The target is a Roadblock/LAMTOR2 domain-containing protein from Malassezia.

Target sequence: MASAVPRPGEAPDEAVQILAHLTQHRQVRGCVTLTTDGRVLWSGGAAFVAGEGEATDALERVVQFVRDMLDVVTRHVDEVEADDELSLLRVRTKKYELLVTPSQKYVLVVMQEPGSG

Starting antibody Fv, with its heavy (H:) and light (L:) chains each numbered sequentially: VH: EVQLQESGPSLVKPSQTLSLTCSVTGDSVTMGTWSWIRKFPGNKLEYMGYIGLLAKTKYHPSLKSRISITRDTSKNQYYLQLNSVTTEDTATYYCARGRTGYWGQGTSVTVSS VL: DIVLTQSPATLSVTPGDSVSLSCRASQSIISALHWYQQKSHESPRLLIKYAKKLQSGIPSRFSGSGSGTDFTLSINSVETEDFGMYFCQQSYEVIVTFGGGTKLEIK

Modelled complex:
């Protein structure tokens, strides 16, 4: 599994520490942290980072998928219950599982083996 | 409790840009969907658009060439900018949390020479 | 665009009357229809979500019904504070639309 590589100009913070910890799980294929504007702040793991530190093709596709899912889901969450907000979005397919956790500072995305927990 | 307060000019000249601010307390502008709606004279309501997670925006098709919704996360504010206004843009402007739900008190804007 | 047609445009009643306000959608919106009250010089206040779900703090004399294209807001025994404008809104599409409103006024 490829290790996380910091991007030039990025400062270490809470998101980086969470990402580094999560990529050490053998069921985790990759992690990415997005700023609240949707830019990639940090990425790691073989699914998202190649051996030379370059972003994989899958990173862009997963980030776009997450942007579209969050748009749809958050438009409707507070329509079901007043004053609600999304805390976790989990998508399980035959081949992978995504865990998406938005917060006030960032959005964390974990790509893992299906059924890992 | 979420509170929304609109602010900005009450009078704008034709061809100018209308700029409004929504100040949000009790919730973070980075979470959820944050809307602008306007009410024309004669009680017609128009949903103008929203800004949501990851700064994703969606706009009413008739306004798409003239509208911009942005935010400042450090101030917990979001903004409406409407370019090239005409007298037909005279309305009360509301900010709101979500596409359905809680609205601010509204701010009256007149477009007049 | 989904067009919402509200009727009647004006409804004149005496306090104590029971009334029904109609909202018709130009296509099925399943149950994605919401009702607002707006009194003079106030912002709109959400009454009902998803056709039938009464919102917290709204008196139980308000109720909603319907699905598909035909929706009704009912007020059982109108009180003086109920007079004002009522709007329906759909959220079936990304860009929501509103009905033209029904004015509930004292006879």
């Amino acid at each position: 599994m490829a290790s996380a590589v910091p991007r030039p100009g990025e400062a270490p913070d809470e998101a980086v520490q969470i990402l580094a910890h999560l990529t050490q799980h053998r069921q985790v294929r990759g992690c990415v942290t997005l700023t609240t504007d949707g830019r990639v702040l940090w990425s790691g793991g073989a699914a998202f980072v190649a051996g030379e530190g370059e972003a994989t093709d899958a990173l862009e596709r997963v980030v776009q998928f997450v942007r579209d899912m969050l748009d749809v889901v958050t438009r409707h969450v507070d329509e079901v219950e007043a004053d609600d907000e999304l805390s976790l979005l989990r998508v399980r397919t035959k081949k992978y599982e995504l865990l998406v956790t938005p917060s006030q500072k960032y959005v964390l995305v974990v790509m893992q083996e299906p059924g890992s927990g | 409790e979420v509170q929304l307060q609109e602010s900005g000019p009450s009078l704008v000249k034709p061809s100018q840009t209308l700029s409004l601010t929504c100040s949000v307390t009790g919730d973070s502008v980075t979470m959820g969907t944050w809307s602008w709606i306007r009410k024309f004279p004669g009680n017609k309501l128009e949903y103008m658009g929203y800004i949501g997670l990851l700064a994703k925006t969606k706009y009413h098709p008739s306004l798409k060439s003239r509208i911009s919704i942005t935010r400042d996360t450090s101030k917990n504010q979001y903004y409406l900018q409407l370019n090239s206004v005409t007298t037909e843009d005279t309305a009360t402007y509301y900010c709101a949390r979500g596409r359905t739900g809680y609205w601010g008190q509204g701010t009256s804007v007149t477009v007049s020479s | 665009d989904i067009v919402l047609t509200q009727s009647p445009a004006t409804l004149s009643v005496t306090p104590g009357d029971s009334v029904s306000l109609s909202c018709r959608a130009s296509q099925s919106i399943i149950s994605a229809l919401h009702w607002y009250q707006q009194k003079s010089h106030e912002s709109p206040r959400l009454l009902i979500k998803y056709a039938k779900k009464l919102q917290s703090g709204i008196p139980s004399r308000f109720s909603g019904s319907g699905s598909g294209t035909d929706f009704t807001l009912s007020i059982n025994s109108v009180e003086t504070e109920d007079f004002g404008m009522y709007f329906c809104q759909q959220s079936y599409e990304v860009i929501v639309t509103f009905g033209g409103g029904t004015k509930l006024e004292i006879k």

All structures and binding effects here are predictions, not measurements, and may be mistaken.

The first candidate puts tyrosine in place of H:Lys56, in CDR-H2, and predicted binding is much weaker. The lysine rests against Asp71 on a target helix (target residues carry no prefix). With tyrosine, the complex cannot be modelled reliably, though a flexible, positive side chain plausibly suits this acidic spot better than a neutral ring. The starting design remains the template for further changes.

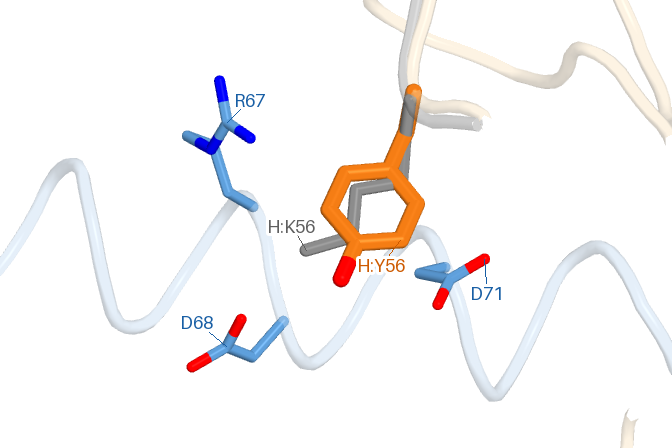
Tyrosine in place of H:Lys56 near Arg67, Asp68 and Asp71, with the old side chain gray, the new one orange and target residues blue. Here and below, any dashes link polar atoms that lie close in one sampled model; the text counts only contacts that most of the models share.

Valine in place of H:Lys58, in the same loop, leaves predicted binding about the same. The lysine only grazes Asp71 and the valine makes no lasting contact, so there seems to be little to lose. The change is not kept.

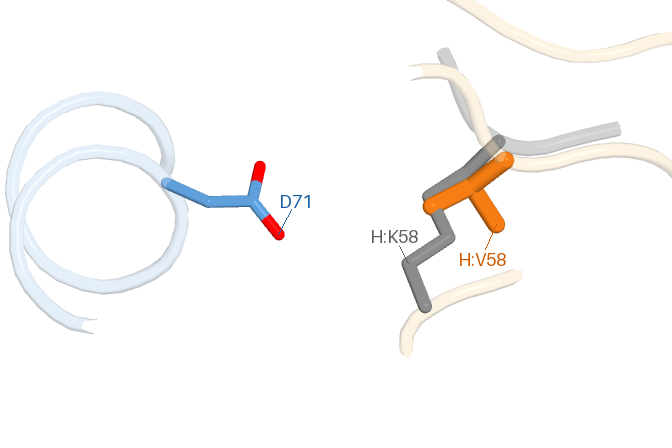
Valine in place of H:Lys58, with the target's Asp71.

With arginine in place of H:Leu53, also in CDR-H2, predicted binding is far weaker. The leucine lies against Leu70, Thr74 and Pro102, a largely nonpolar patch where helix meets strand. The arginine version has no dependable pose, but burying a long, charged side chain there is likely to be costly. Leucine stays.

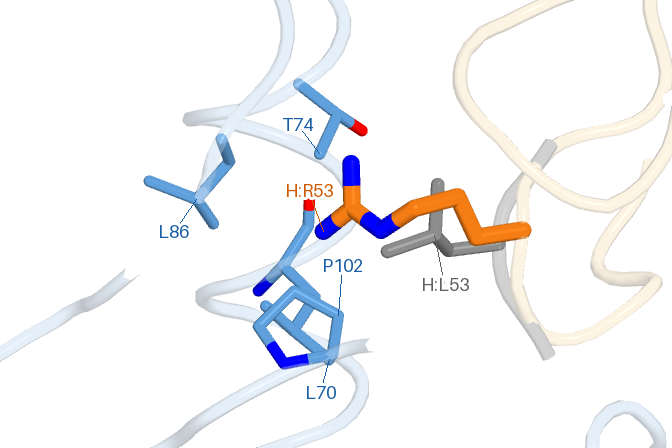
Arginine in place of H:Leu53, overlaid on the earlier design's pose, with Leu70, Thr74, Leu86 and Pro102.

Next comes valine in place of H:Gly98, in CDR-H3, which gives weaker predicted binding. The glycine just brushes Asp78, and the valine candidate's position on the target is uncertain. A branched, nonpolar group may fit poorly beside that carboxylate, and the template keeps its glycine.

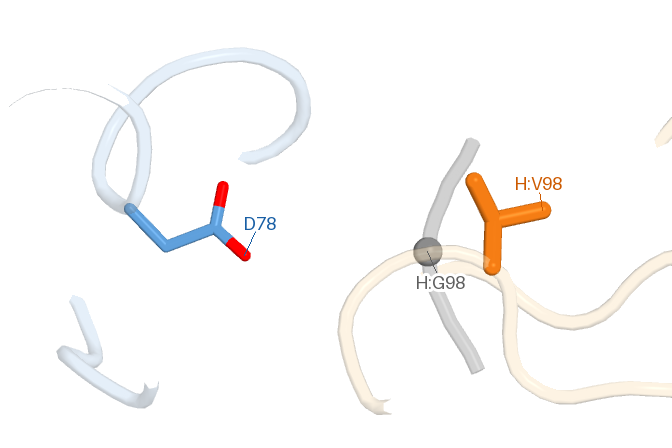
Valine in place of H:Gly98, with the target's Asp78.

Threonine in place of L:Lys53, in CDR-L2, makes little difference to predicted binding. The lysine's hydrogen bond to the backbone of Val80 disappears with nothing to replace it, and L:Lys49 stops resting on Glu79. These contacts appear to be dispensable, but the change offers no gain and is dropped.

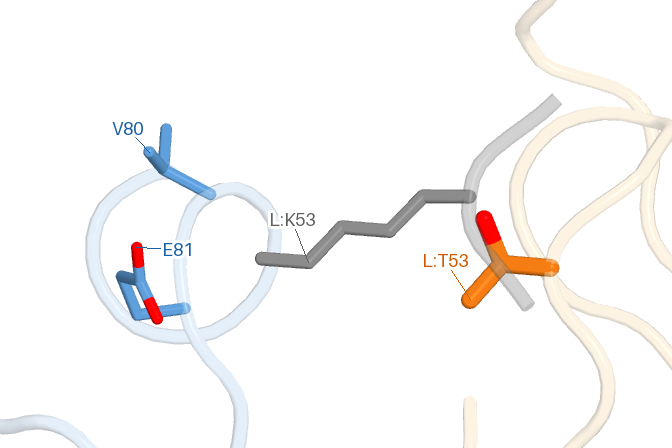
Threonine in place of L:Lys53, with Val80 and Glu81.

Predicted binding is weaker with leucine in place of H:Met31, in CDR-H1. The methionine lies along Pro102, Ser103 and Gln104, whereas no trustworthy pose emerges for leucine. Both are hydrophobic, so shape may be the issue: methionine is long and unbranched, and leucine forks. Methionine is retained.

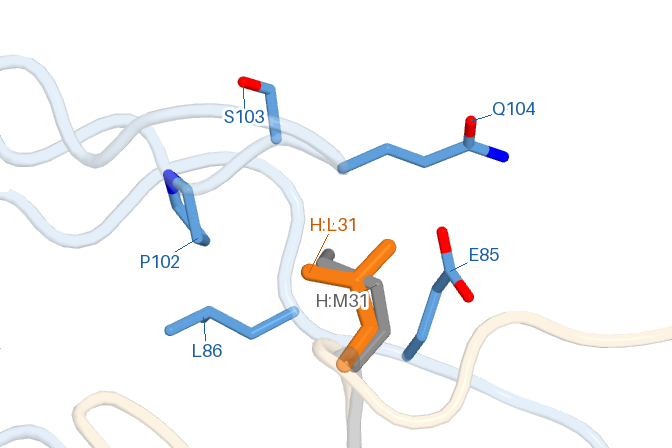
Leucine in place of H:Met31, with Glu85, Leu86, Pro102, Ser103 and Gln104.

One position along, arginine in place of H:Gly32 makes predicted binding stronger. The glycine has no consistent contact with the target. Arginine forms a salt bridge with Asp78 and hydrogen bonds to the backbone of Asp83 and Asp84, although L:Lys49 slips off Glu79. Its reach, positive charge and multiple hydrogen bond donors seem well matched to this acidic stretch. This candidate becomes the template.

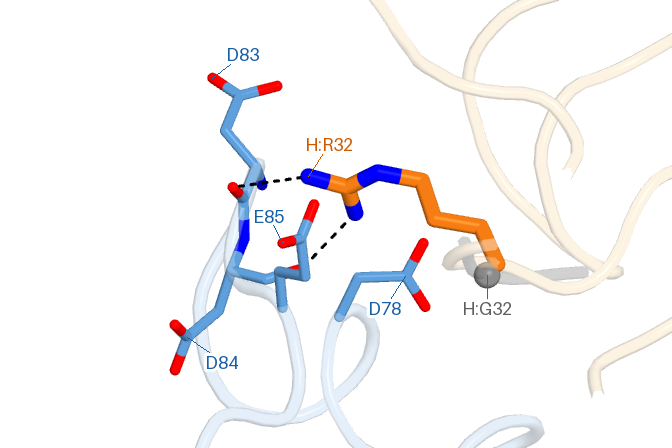
Arginine in place of H:Gly32, with Asp78, Asp83, Asp84 and Glu85.

Isoleucine in place of H:Leu54, in CDR-H2, leads to much weaker predicted binding. The leucine nestles among Leu34, Gly38, Arg67, Leu70 and Val107, while its backbone hydrogen bonds to that of Thr36. Isoleucine touches only Gly38 and Arg67, and both this residue and H:Ala55 lose their backbone bonds to Thr36. H:Arg99 gains contact with Arg75, but that does not compensate. Moving the branch closer to the backbone probably spoils both the pocket fit and the loop's alignment, and the change is discarded.

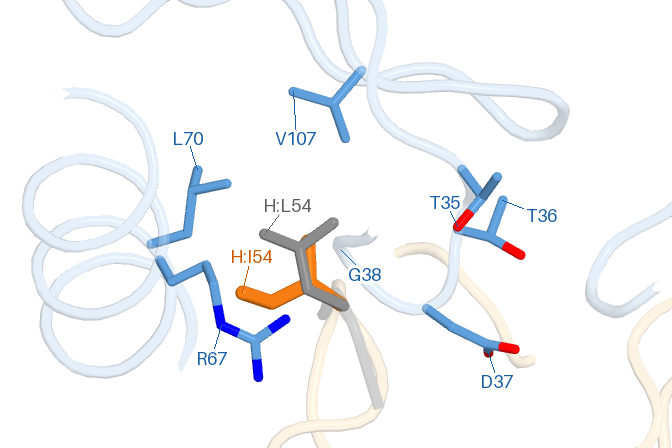
Isoleucine in place of H:Leu54, with Thr36, Gly38, Arg67, Leu70 and Val107.

In the light chain framework, arginine in place of L:Lys49 yields stronger predicted binding. Both residues hydrogen bond to the backbone of Asp78, but arginine also lies against Glu79, restoring a contact the template had lost. Elsewhere, H:Arg71 picks up a salt bridge with Asp37. Arginine's broader charged tip may cover the acidic end of the helix better. The change joins H:Arg32 in the template.

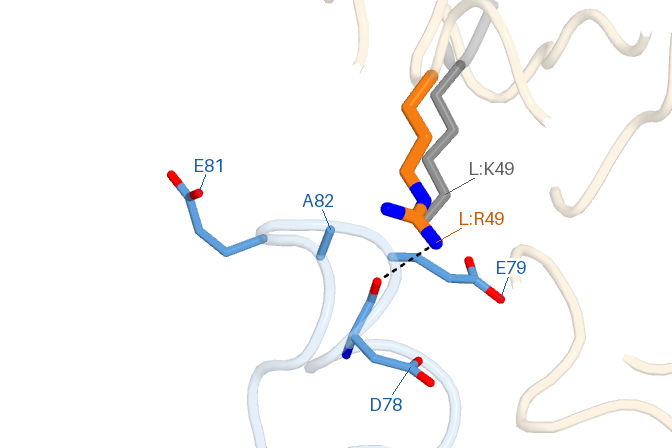
Arginine in place of L:Lys49, with Asp78, Glu79, Glu81 and Ala82.

With serine in place of H:Gly98, predicted binding is essentially unchanged. A glancing contact with Asp78 becomes a hydrogen bond, while the bridge between H:Arg71 and Asp37 is lost. A small polar side chain seems to be tolerated where valine is not, but it brings no net benefit and is not adopted.

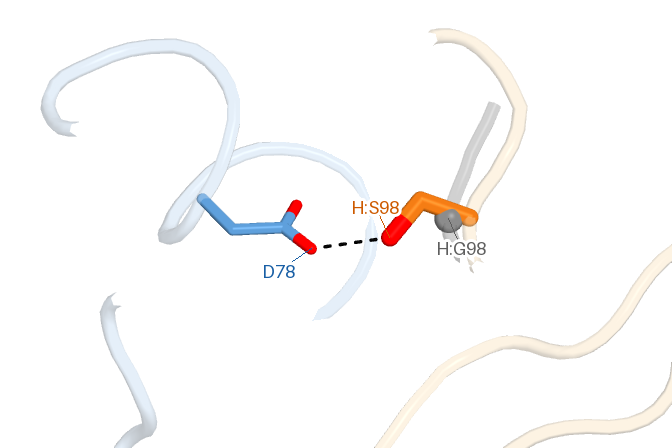
Serine in place of H:Gly98, with the target's Asp78.

Arginine in place of H:Met31 keeps predicted binding roughly level. In the current template, methionine touches Glu85 as well as Pro102, Ser103 and Gln104. Arginine holds on to all but Pro102, adding a salt bridge with Glu85 and a hydrogen bond to the backbone of Leu86, while H:Ser28 loses touch with Gln104. This looks like an even trade of packing for polar contacts by another long side chain. Methionine stays.

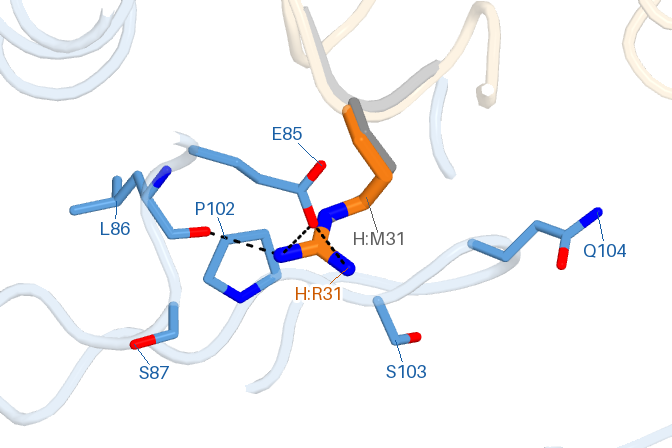
Arginine in place of H:Met31, with Glu85, Leu86, Pro102, Ser103 and Gln104.

Predicted binding is stronger with histidine in place of H:Lys58. Where the lysine merely skims Asp71, histidine forms a hydrogen bond to it. Since valine makes no difference here, the gain probably comes from a well-placed donor, and not simply from removing lysine. Histidine enters the template alongside the two new arginines.

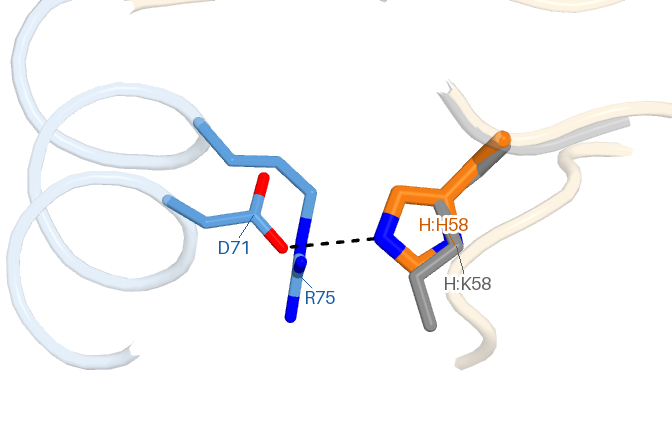
Histidine in place of H:Lys58, with Asp71 and Arg75.

Tyrosine in place of H:Gly98 results in weaker predicted binding. Glycine's light touch on Asp78 gives way to a ring lying against Arg75. H:Tyr50 loses its hydrogen bond to Asp71 as H:His58 packs closer to that residue, and H:Ser28 and H:Thr30 rearrange their contacts with Gln104. Such widespread shifts suggest that bulk here nudges the whole antibody, so glycine is kept.

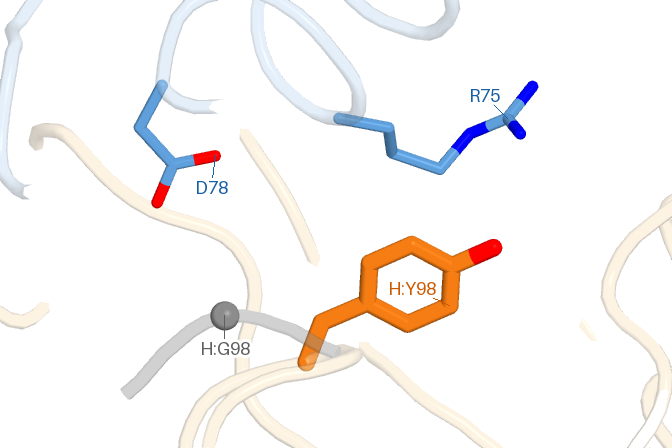
Tyrosine in place of H:Gly98, with Arg75 and Asp78.

Glycine in place of H:Ala55, in CDR-H2, makes predicted binding far weaker. Alanine rests on Asp37 and forms a backbone-to-backbone hydrogen bond with Thr36. Glycine hardly reaches Thr36, and neighbouring H:Leu54 loses contact with Leu34. Removing one methyl group may loosen the loop enough to unseat that leucine, and the change is set aside.

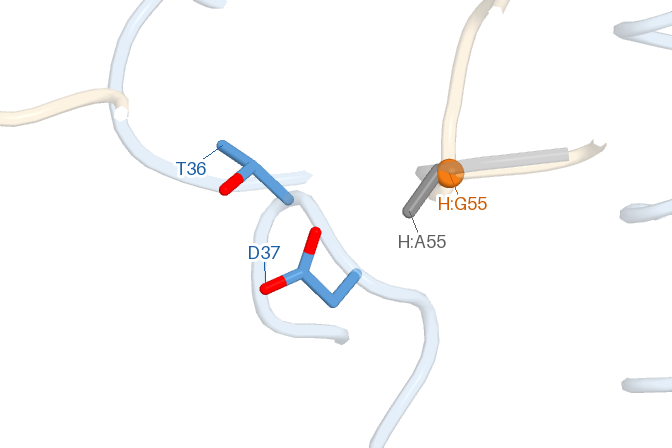
Glycine in place of H:Ala55, with Thr36 and Asp37.

Asparagine in place of H:Met31 gives weaker predicted binding. Methionine's packing along Glu85, Pro102, Ser103 and Gln104 is exchanged for a hydrogen bond to the backbone of Ser103. H:Ser28 switches from packing against Gln104 to hydrogen bonding with it, H:Thr30 loses its bond to that residue's backbone, and L:Ser91 gains one to Glu79. Like leucine, asparagine may be too short and branched to span this surface. The template is unchanged.

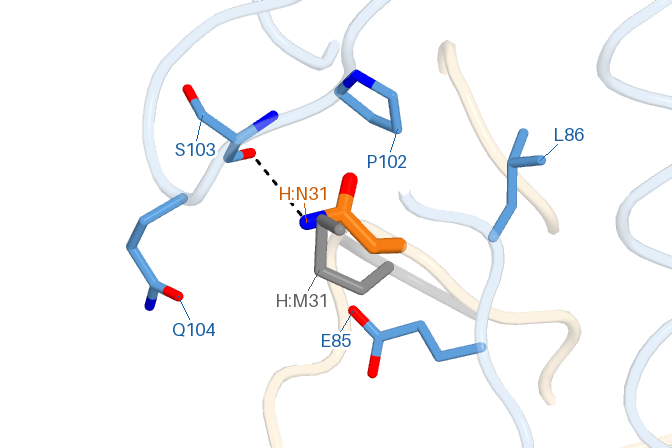
Asparagine in place of H:Met31, with Glu85, Pro102, Ser103 and Gln104.

The best design overall has arginine in place of H:Gly32, arginine in place of L:Lys49 and histidine in place of H:Lys58. Its predicted binding is much stronger than the starting design's, and its interface is modelled with confidence.

Final sequences: VH: EVQLQESGPSLVKPSQTLSLTCSVTGDSVTMRTWSWIRKFPGNKLEYMGYIGLLAKTHYHPSLKSRISITRDTSKNQYYLQLNSVTTEDTATYYCARGRTGYWGQGTSVTVSS VL: DIVLTQSPATLSVTPGDSVSLSCRASQSIISALHWYQQKSHESPRLLIRYAKKLQSGIPSRFSGSGSGTDFTLSINSVETEDFGMYFCQQSYEVIVTFGGGTKLEIK

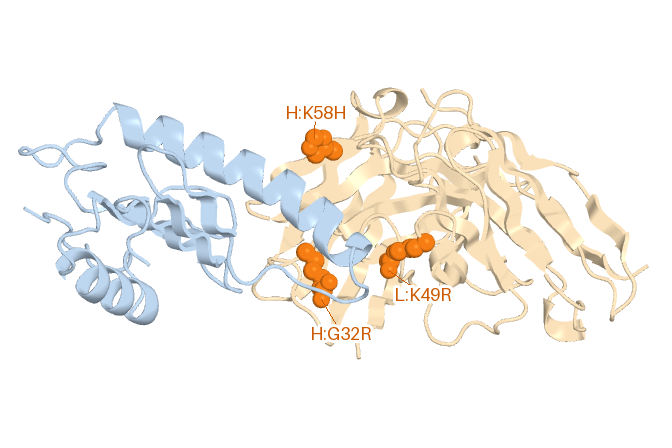
The whole final complex, with the target pale blue, the binder pale orange and side chains that differ from the start as orange spheres.

Against this target, the predictions favor a closely fitted hydrophobic anchor in CDR-H2. That means leucine at H:53 against Leu70, Thr74 and Pro102, leucine at H:54 in the pocket lined by Leu34, Leu70 and Val107, and alanine at H:55 to support the backbone pairing with Thr36. Next to it, H:31 does best with a long side chain, methionine or arginine, running from Glu85 to Gln104.

Around that anchor, the predictions favor positive charges and hydrogen bond donors facing the target's acidic residues. H:Lys56 and H:His58 meet Asp71, and L:Arg49 meets Asp78 and Glu79. H:Arg32 reaches the backbone of Asp83 and Asp84, with Glu85 as its salt bridge partner in the final model. The changes to avoid are arginine at H:53, isoleucine at H:54, glycine at H:55, tyrosine at H:56, shorter branched side chains at H:31, and bulk at H:98, where only glycine and serine hold up among the residues tried.